Designing a minibinder against phosphoribosyl-ATP pyrophosphatase

The starting design was a 70-residue helical minibinder set against a mostly helical surface of phosphoribosyl-ATP pyrophosphatase from Azoarcus sp. All structures and binding effects here were computed rather than measured, and may be mistaken.

Target sequence: MIDIEVLHRVAATLAERKKADPDSSYVSSLYAKGTDAICKKVAEEAAETIMAAKDKDMLHIVWEVTDLWFHSMVLLSHFGLSVDDVLAEFRRREGVSGIDEKKSRKN

Starting binder sequence: QPRPFVELLLEAAEAFERGAPGAEEIAESNRRELLVNNGVTPAEFERMLREARARIRATGGDLEKDMARR

Folding the sequences together gives this model.
Amino acid sequence: MIDIEVLHRVAATLAERKKADPDSSYVSSLYAKGTDAICKKVAEEAAETIMAAKDKDMLHIVWEVTDLWFHSMVLLSHFGLSVDDVLAEFRRREGVSGIDEKKSRKN
Amino acid sequence: QPRPFVELLLEAAEAFERGAPGAEEIAESNRRELLVNNGVTPAEFERMLREARARIRATGGDLEKDMARR
Repeated sequence: MIDIEVLHRVAATLAERKKADPDSSYVSSLYAKGTDAICKKVAEEAAETIMAAKDKDMLHIVWEVTDLWFHSMVLLSHFGLSVDDVLAEFRRREGVSGIDEKKSRKN
Repeated sequence: QPRPFVELLLEAAEAFERGAPGAEEIAESNRRELLVNNGVTPAEFERMLREARARIRATGGDLEKDMARR
């Protein structure tokens, strides 16, 4: 079974790259270039995702969504956030819309 | 539970690239599973397998090389 822990490992790697020499890796160079460069990659990957979807290209859909998520995680990390902040927000939205209302009725 | 699409494809591609014994059998088995579960035609499978193999060769499985290919 594929588990979600791989996202945590990727997030940890991204955080480590913030301390590294800008010339030592692709991610380290993105942090050095700053917000505009990171946002440009996010936009590029979103466009590639759209094109892959319009082509109905299952392999490229997976690849481009992966690239989009990756660069979104770089953006989060650049601002001191992580994928956990996104997962917590998803959990909050899931809980508010259904679980909390049902809990208050049963209790 | 069906195995993920990308896992089936990459398993075959990786087996070919590392020269694993039985790579052809893995590819044929996974091709059939992709047809049944995902509607992937033999022609689509061959194209996607070729592309996946080429990406493995170009990146060596390195995450950052893979993200930097553009």

The binder's F5, V6 and L9 in helix 1, V40 in a loop and M48 in helix 3 gathered around a hydrophobic patch formed by target M58, L59 and V62. Helix 3 also met target D57, H60 and W63. Helix 4 lay against target Y26 and F70, with polar contacts to target R17 and S25.

Round 1 made M48->Y in helix 3, where the methionine had rested on target L59. The predicted effect was positive, and the variant became the current lead. The tyrosine lay against both target M58 and L59 and hydrogen-bonded to the M58 backbone. Its ring probably covered more of the patch while its hydroxyl supplied a polar anchor.

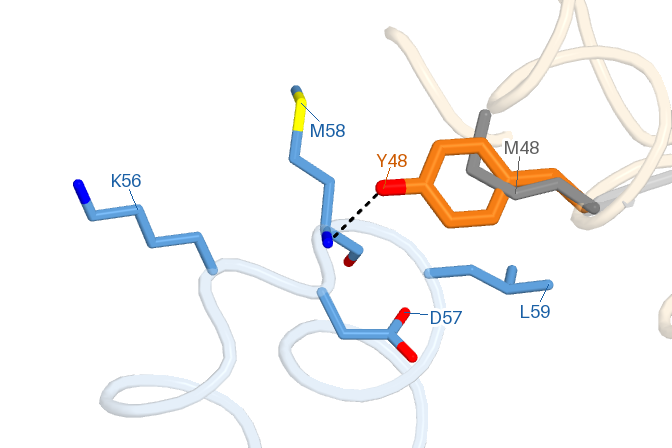
M48->Y is shown with target K56, D57, M58 and L59, with the old side chain gray, the new one orange and target residues blue. Dashes in these pictures mark polar contacts in a single prediction; the discussion ignores those that don't recur across predictions.

Round 2 combined V6->M/V36->R/M67->F. Binder V6 had touched target V62, V36 in helix 2 had no stable contact, and M67 in helix 4 had touched target Y26, D67 and F70. Together they had a positive predicted effect, and all three were carried forward. M6 reached target L59 as well as V62, R36 stayed off the interface, and F67 exchanged target Y26 for T66. The longer reach of M6 is a plausible contributor, but it was never tested alone.

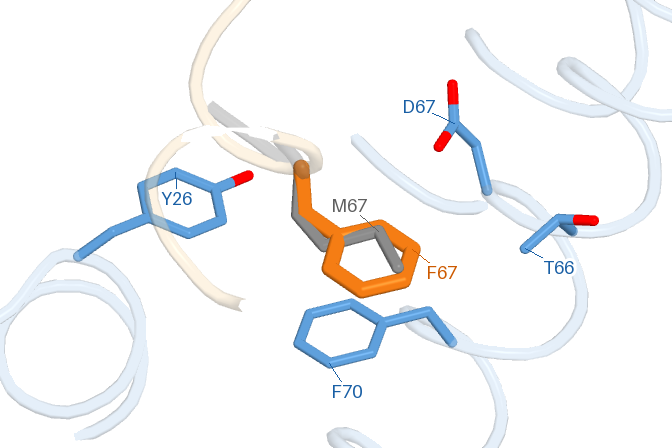
M67->F is shown with target Y26, T66, D67 and F70.

Round 3 tried the reversal R36->V, at a position with no lasting target contact. The predicted effect was neutral, and the current lead kept R36. Valine found no partner either, although binder E7 now touched target I2. Position 36 therefore seemed to have contributed little to the previous gain.

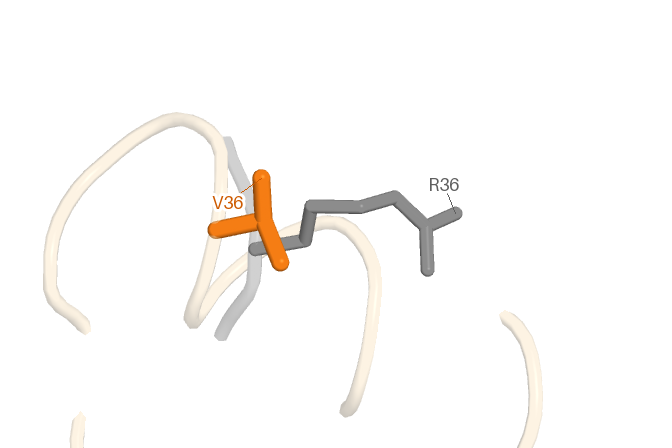
R36->V is shown, with no target residue near enough to draw.

Round 4 made F67->A, removing a ring that had lain against target T66, D67 and F70. The predicted effect was positive, making this the current lead. Alanine touched target Y26 and F70, and binder L63 gained target V10, though binder E64 lost its packing against target R17. A small side chain may have let helix 4 settle more comfortably than the bulky ring allowed.

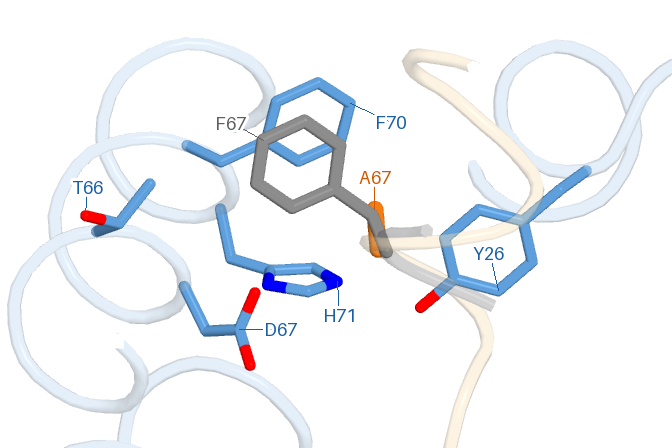
F67->A is shown with target Y26, T66, D67, F70 and H71.

In round 5, E51->F replaced a helix 3 glutamate that hydrogen-bonded to target H60, touched W63 and sat near the like charge of D57. The predicted effect came out negative, so E51 stayed. Phenylalanine lay against target H60 and W63 but could not form the hydrogen bond. That bond was apparently worth more than aromatic packing and relief from charge repulsion.

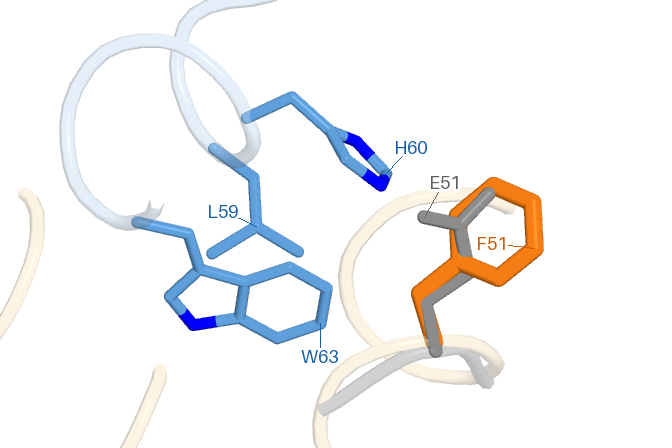
E51->F is shown with target L59, H60 and W63.

Round 6 tested E7->V/Y48->R/A68->V. Binder E7 had only grazed target I2, Y48 had engaged target M58 and L59, and A68 in helix 4 had touched target Y26. The predicted effect was strongly negative, and the set was dropped. V7 touched target I2 and V68 kept target Y26. R48 formed a salt bridge with target D57 and kept L59 but lost M58, while binder R47 and E51 lost their bonds to target D57 and H60. Losing the tyrosine probably hurt, though this round could not apportion the blame.

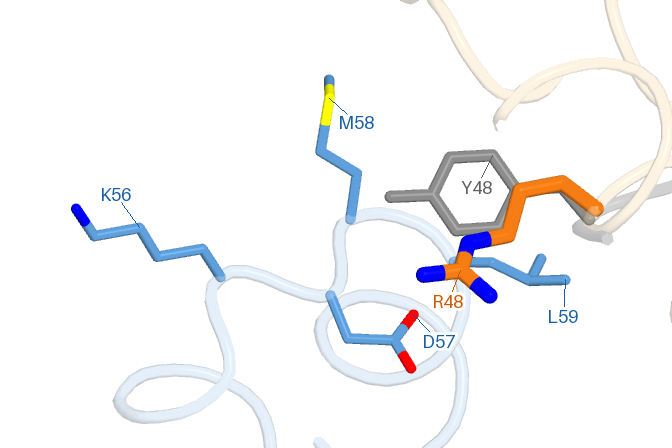
Y48->R is shown with target K56, D57, M58 and L59.

Round 7 brought L9->A/V40->A/R55->F, at positions that had touched target L59, M58 and W63, respectively. A large negative effect was predicted, and none was kept. The variant could not be placed reliably on the target, so its contacts were unknown. Trimming two side chains from the same hydrophobic patch could have undermined it, but the helix 3 mutation at position 55 may also have mattered.

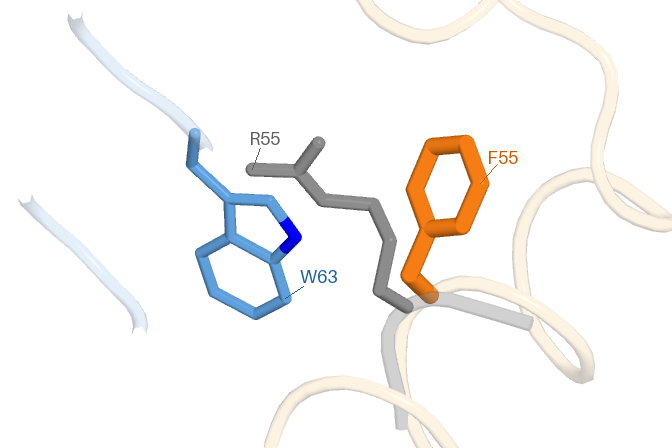
R55->F is shown with target W63, with the variant laid onto the earlier design's pose.

Round 8 made L9->R alone, replacing the leucine that met target L59. Here the predicted effect was strongly negative, and the current lead stood. No dependable binding arrangement emerged. A charged group is costly to bury against a hydrophobic surface, which may explain the result.

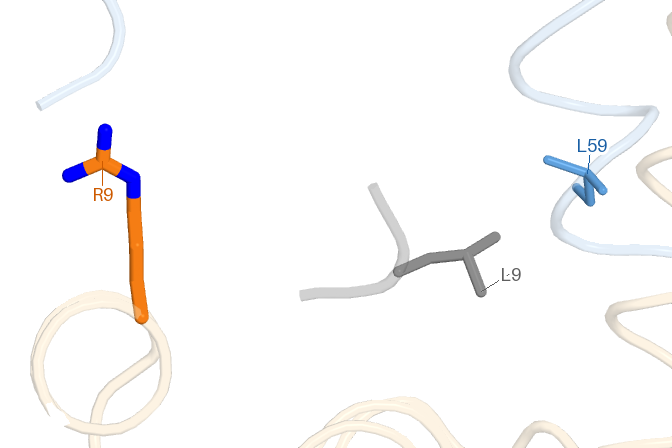
L9->R is shown with target L59, with the variant laid onto the earlier design's pose.

Round 9 isolated A68->V, where alanine had rested on target Y26. Its predicted effect was negative, and alanine was retained. Valine still touched that ring, and binder R70 gained a salt bridge with target E48, so the contacts did not explain the loss. One possibility is that valine, which branches right beside the backbone, suited the helix poorly. The loss was smaller than in round 6, suggesting that the other mutations there had added harm.

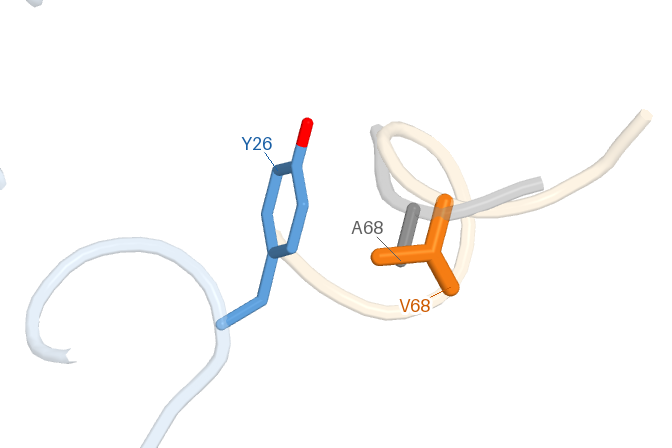
A68->V is shown with target Y26.

Round 10 tried Y48->Q, replacing the ring that covered target M58 and L59 and bonded to the M58 backbone. The prediction was a large negative effect, so Y48 remained. There was no trustworthy model of the complex to inspect. Glutamine can form hydrogen bonds, but it lacks the hydrophobic surface of tyrosine or methionine, which this position seemed to need.

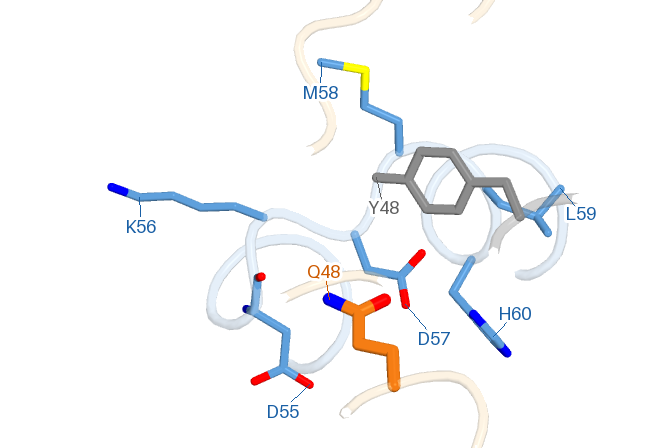
Y48->Q is shown with target D55 through H60, with the variant laid onto the earlier design's pose.

Round 11 combined M6->L/R55->Y/E64->Y. Binder M6 had touched target L59 and V62, and R55 had touched target W63. Binder E64 in helix 4 had formed a salt bridge with target R17 and hydrogen bonds to target S25 and the backbone of Y26 and V27. The predicted effect was strongly negative, and the current lead was unchanged. L6 kept only target V62, Y55 stayed on target W63, and Y64 had no stable partner. Although helix 3 gained contacts, binder L63 lost target V10, T13 and F70. Removing the glutamate's polar network may have loosened helix 4, but the other mutations could not be excluded as causes.

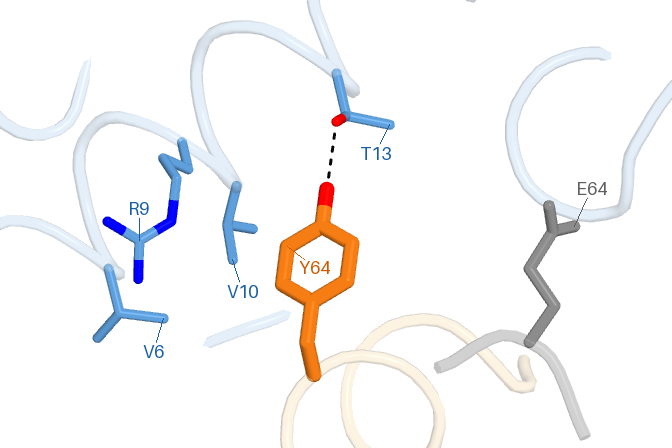
E64->Y is shown with target V6, R9, V10 and T13, with the old binder laid onto the new pose.

In round 12, L9->F changed the helix 1 leucine beside target L59. The predicted effect proved strongly negative, and leucine stayed. Phenylalanine made no persistent target contact, and binder R70 lost its salt bridge with target E64. Taken with the arginine result, this suggested that position 9 needed leucine's size and shape as well as its hydrophobicity.

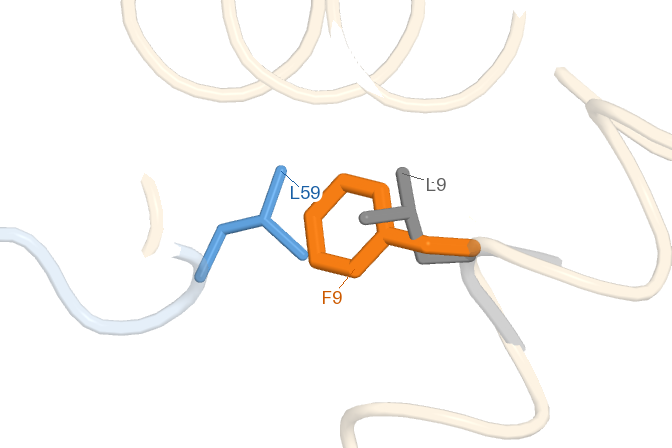
L9->F is shown with target L59.

Round 13 tested E64->W/A68->I/R70->I. Binder E64 had held its network around target R17 and S25, and A68 had touched target Y26. The binder's terminal R70 had made a backbone hydrogen bond to target K41 and a salt bridge with target E64. The combination had a large negative predicted effect and was set aside. W64 lay against target T13 and F70, I68 stayed on target Y26, and I70 had no regular contact. Binder L63 again lost target V10, T13 and F70. Tryptophan may have displaced it while also sacrificing the polar network, though its share of the loss was not isolated.

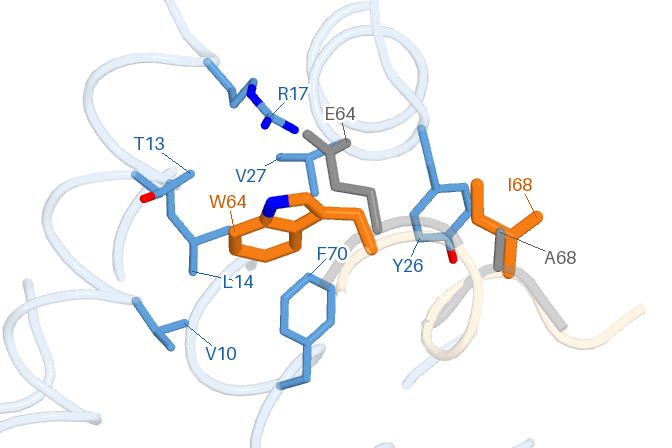
E64->W/A68->I is shown with target V10, T13, L14, R17, Y26, V27 and F70.

Round 14 took A68->I by itself, at the alanine facing target Y26. The predicted effect was negative, and the mutation was not kept. Isoleucine preserved that contact, while binder R69 gained a salt bridge with target E48 and binder R70 lost its own with target E64. Isoleucine branches beside the backbone as valine does, so both may have disturbed the end of the helix.

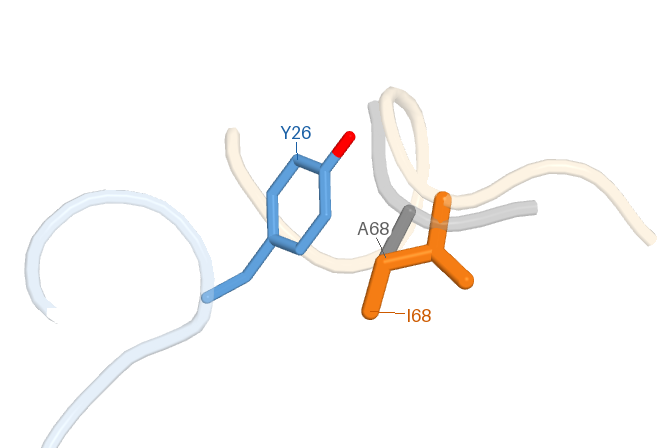
A68->I is shown with target Y26.

Round 15 made R47->Q in helix 3, where arginine had formed a salt bridge with target D57. Essentially no change was predicted, and the current lead stood. Glutamine had no stable target contact, and binder E51 lost its hydrogen bond to target H60. The salt bridge seemed dispensable, as exposed ones often are. The E51 bond could evidently also go without a clear cost, so it was probably not the whole explanation for round 5.

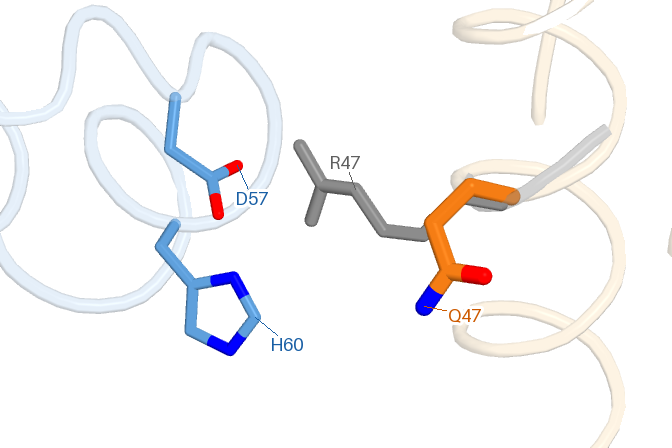
R47->Q is shown with target D57 and H60.

Round 16 reversed the charge with R47->E, replacing the same partner of target D57. The predicted effect was neutral, so R47 was retained. Glutamate made no lasting contact, and the bond from binder E51 to target H60 disappeared again. Position 47 could probably turn toward solvent, which would account for its tolerance of either charge.

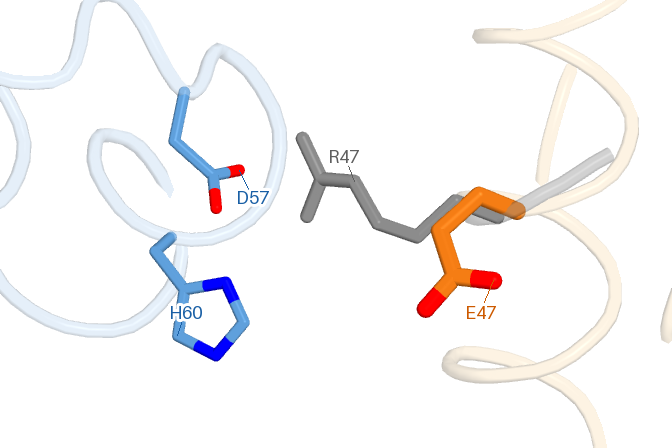
R47->E is shown with target D57 and H60.

Round 17 tried E51->L at the glutamate that bonded to target H60, touched W63 and lay near D57. This had a negative predicted effect and was not carried forward. Leucine touched only target L59. Since both hydrophobic replacements fared worse, this site appeared to prefer a polar side chain, even near a like charge.

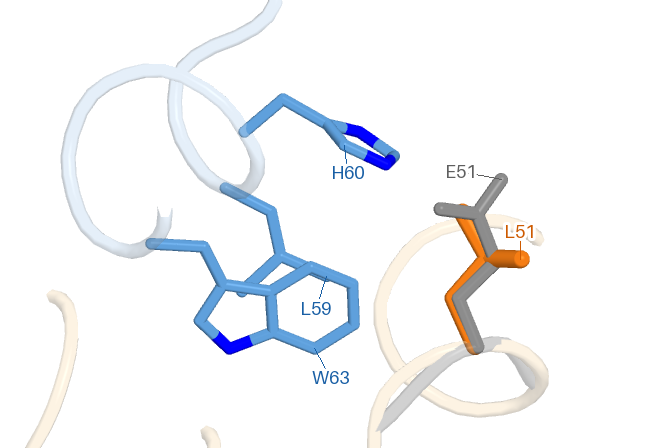
E51->L is shown with target L59, H60 and W63.

Round 18 made A68->Q at the alanine resting on target Y26. The predicted effect was neutral, leaving the current lead in place. Glutamine kept the contact, while binder A67 lost its own with that ring. Glutamine is larger than alanine but suits helices, so branching near the backbone seemed a better explanation than size for the valine and isoleucine results.

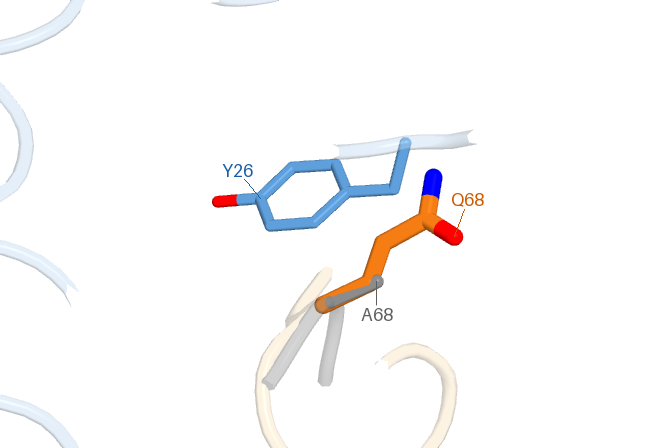
A68->Q is shown with target Y26.

The best design overall was the lead from round 4, which differed from the start by V6->M/V36->R/M48->Y/M67->A. It ranked far above the start in the predictions, and its interface was modelled with confidence.

Final binder sequence: QPRPFMELLLEAAEAFERGAPGAEEIAESNRRELLRNNGVTPAEFERYLREARARIRATGGDLEKDAARR

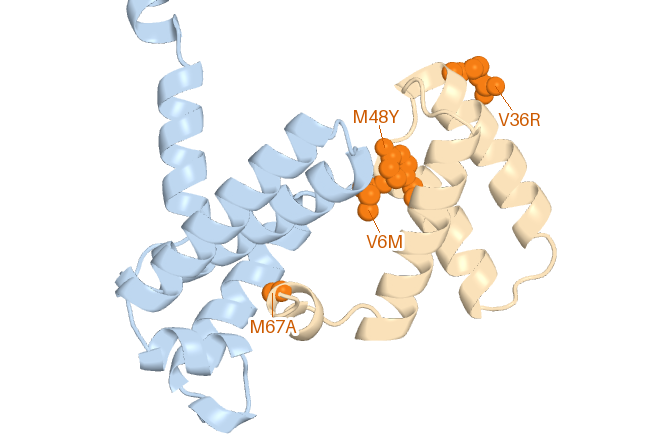
The whole final complex is shown with the target pale blue, the binder pale orange and the side chains that differ from the start as orange spheres.

Against this target, the predictions favor closely fitted hydrophobic cover over target M58, L59 and V62. On the binder, that means leucine at 9 and tyrosine at 48, whose hydroxyl can also reach the target backbone, supported by F5, M6 and V40, whose separate contributions were not tested. They disfavor arginine or phenylalanine at 9, glutamine at 48 and probably arginine there too. Beside target H60 and W63, they favor glutamate at binder position 51 over hydrophobic replacements.

Along helix 4, the predictions favor alanine over phenylalanine at 67, and alanine or glutamine over valine or isoleucine at 68, facing target Y26. They also appear to favor binder E64, bonded to target R17, S25 and the nearby backbone, with binder L63 seated on target V10, T13 and F70, although aromatic replacements at 64 were tried only alongside other mutations. Binder positions 36 and 47 tolerated the replacements tried and look like the freest places to vary.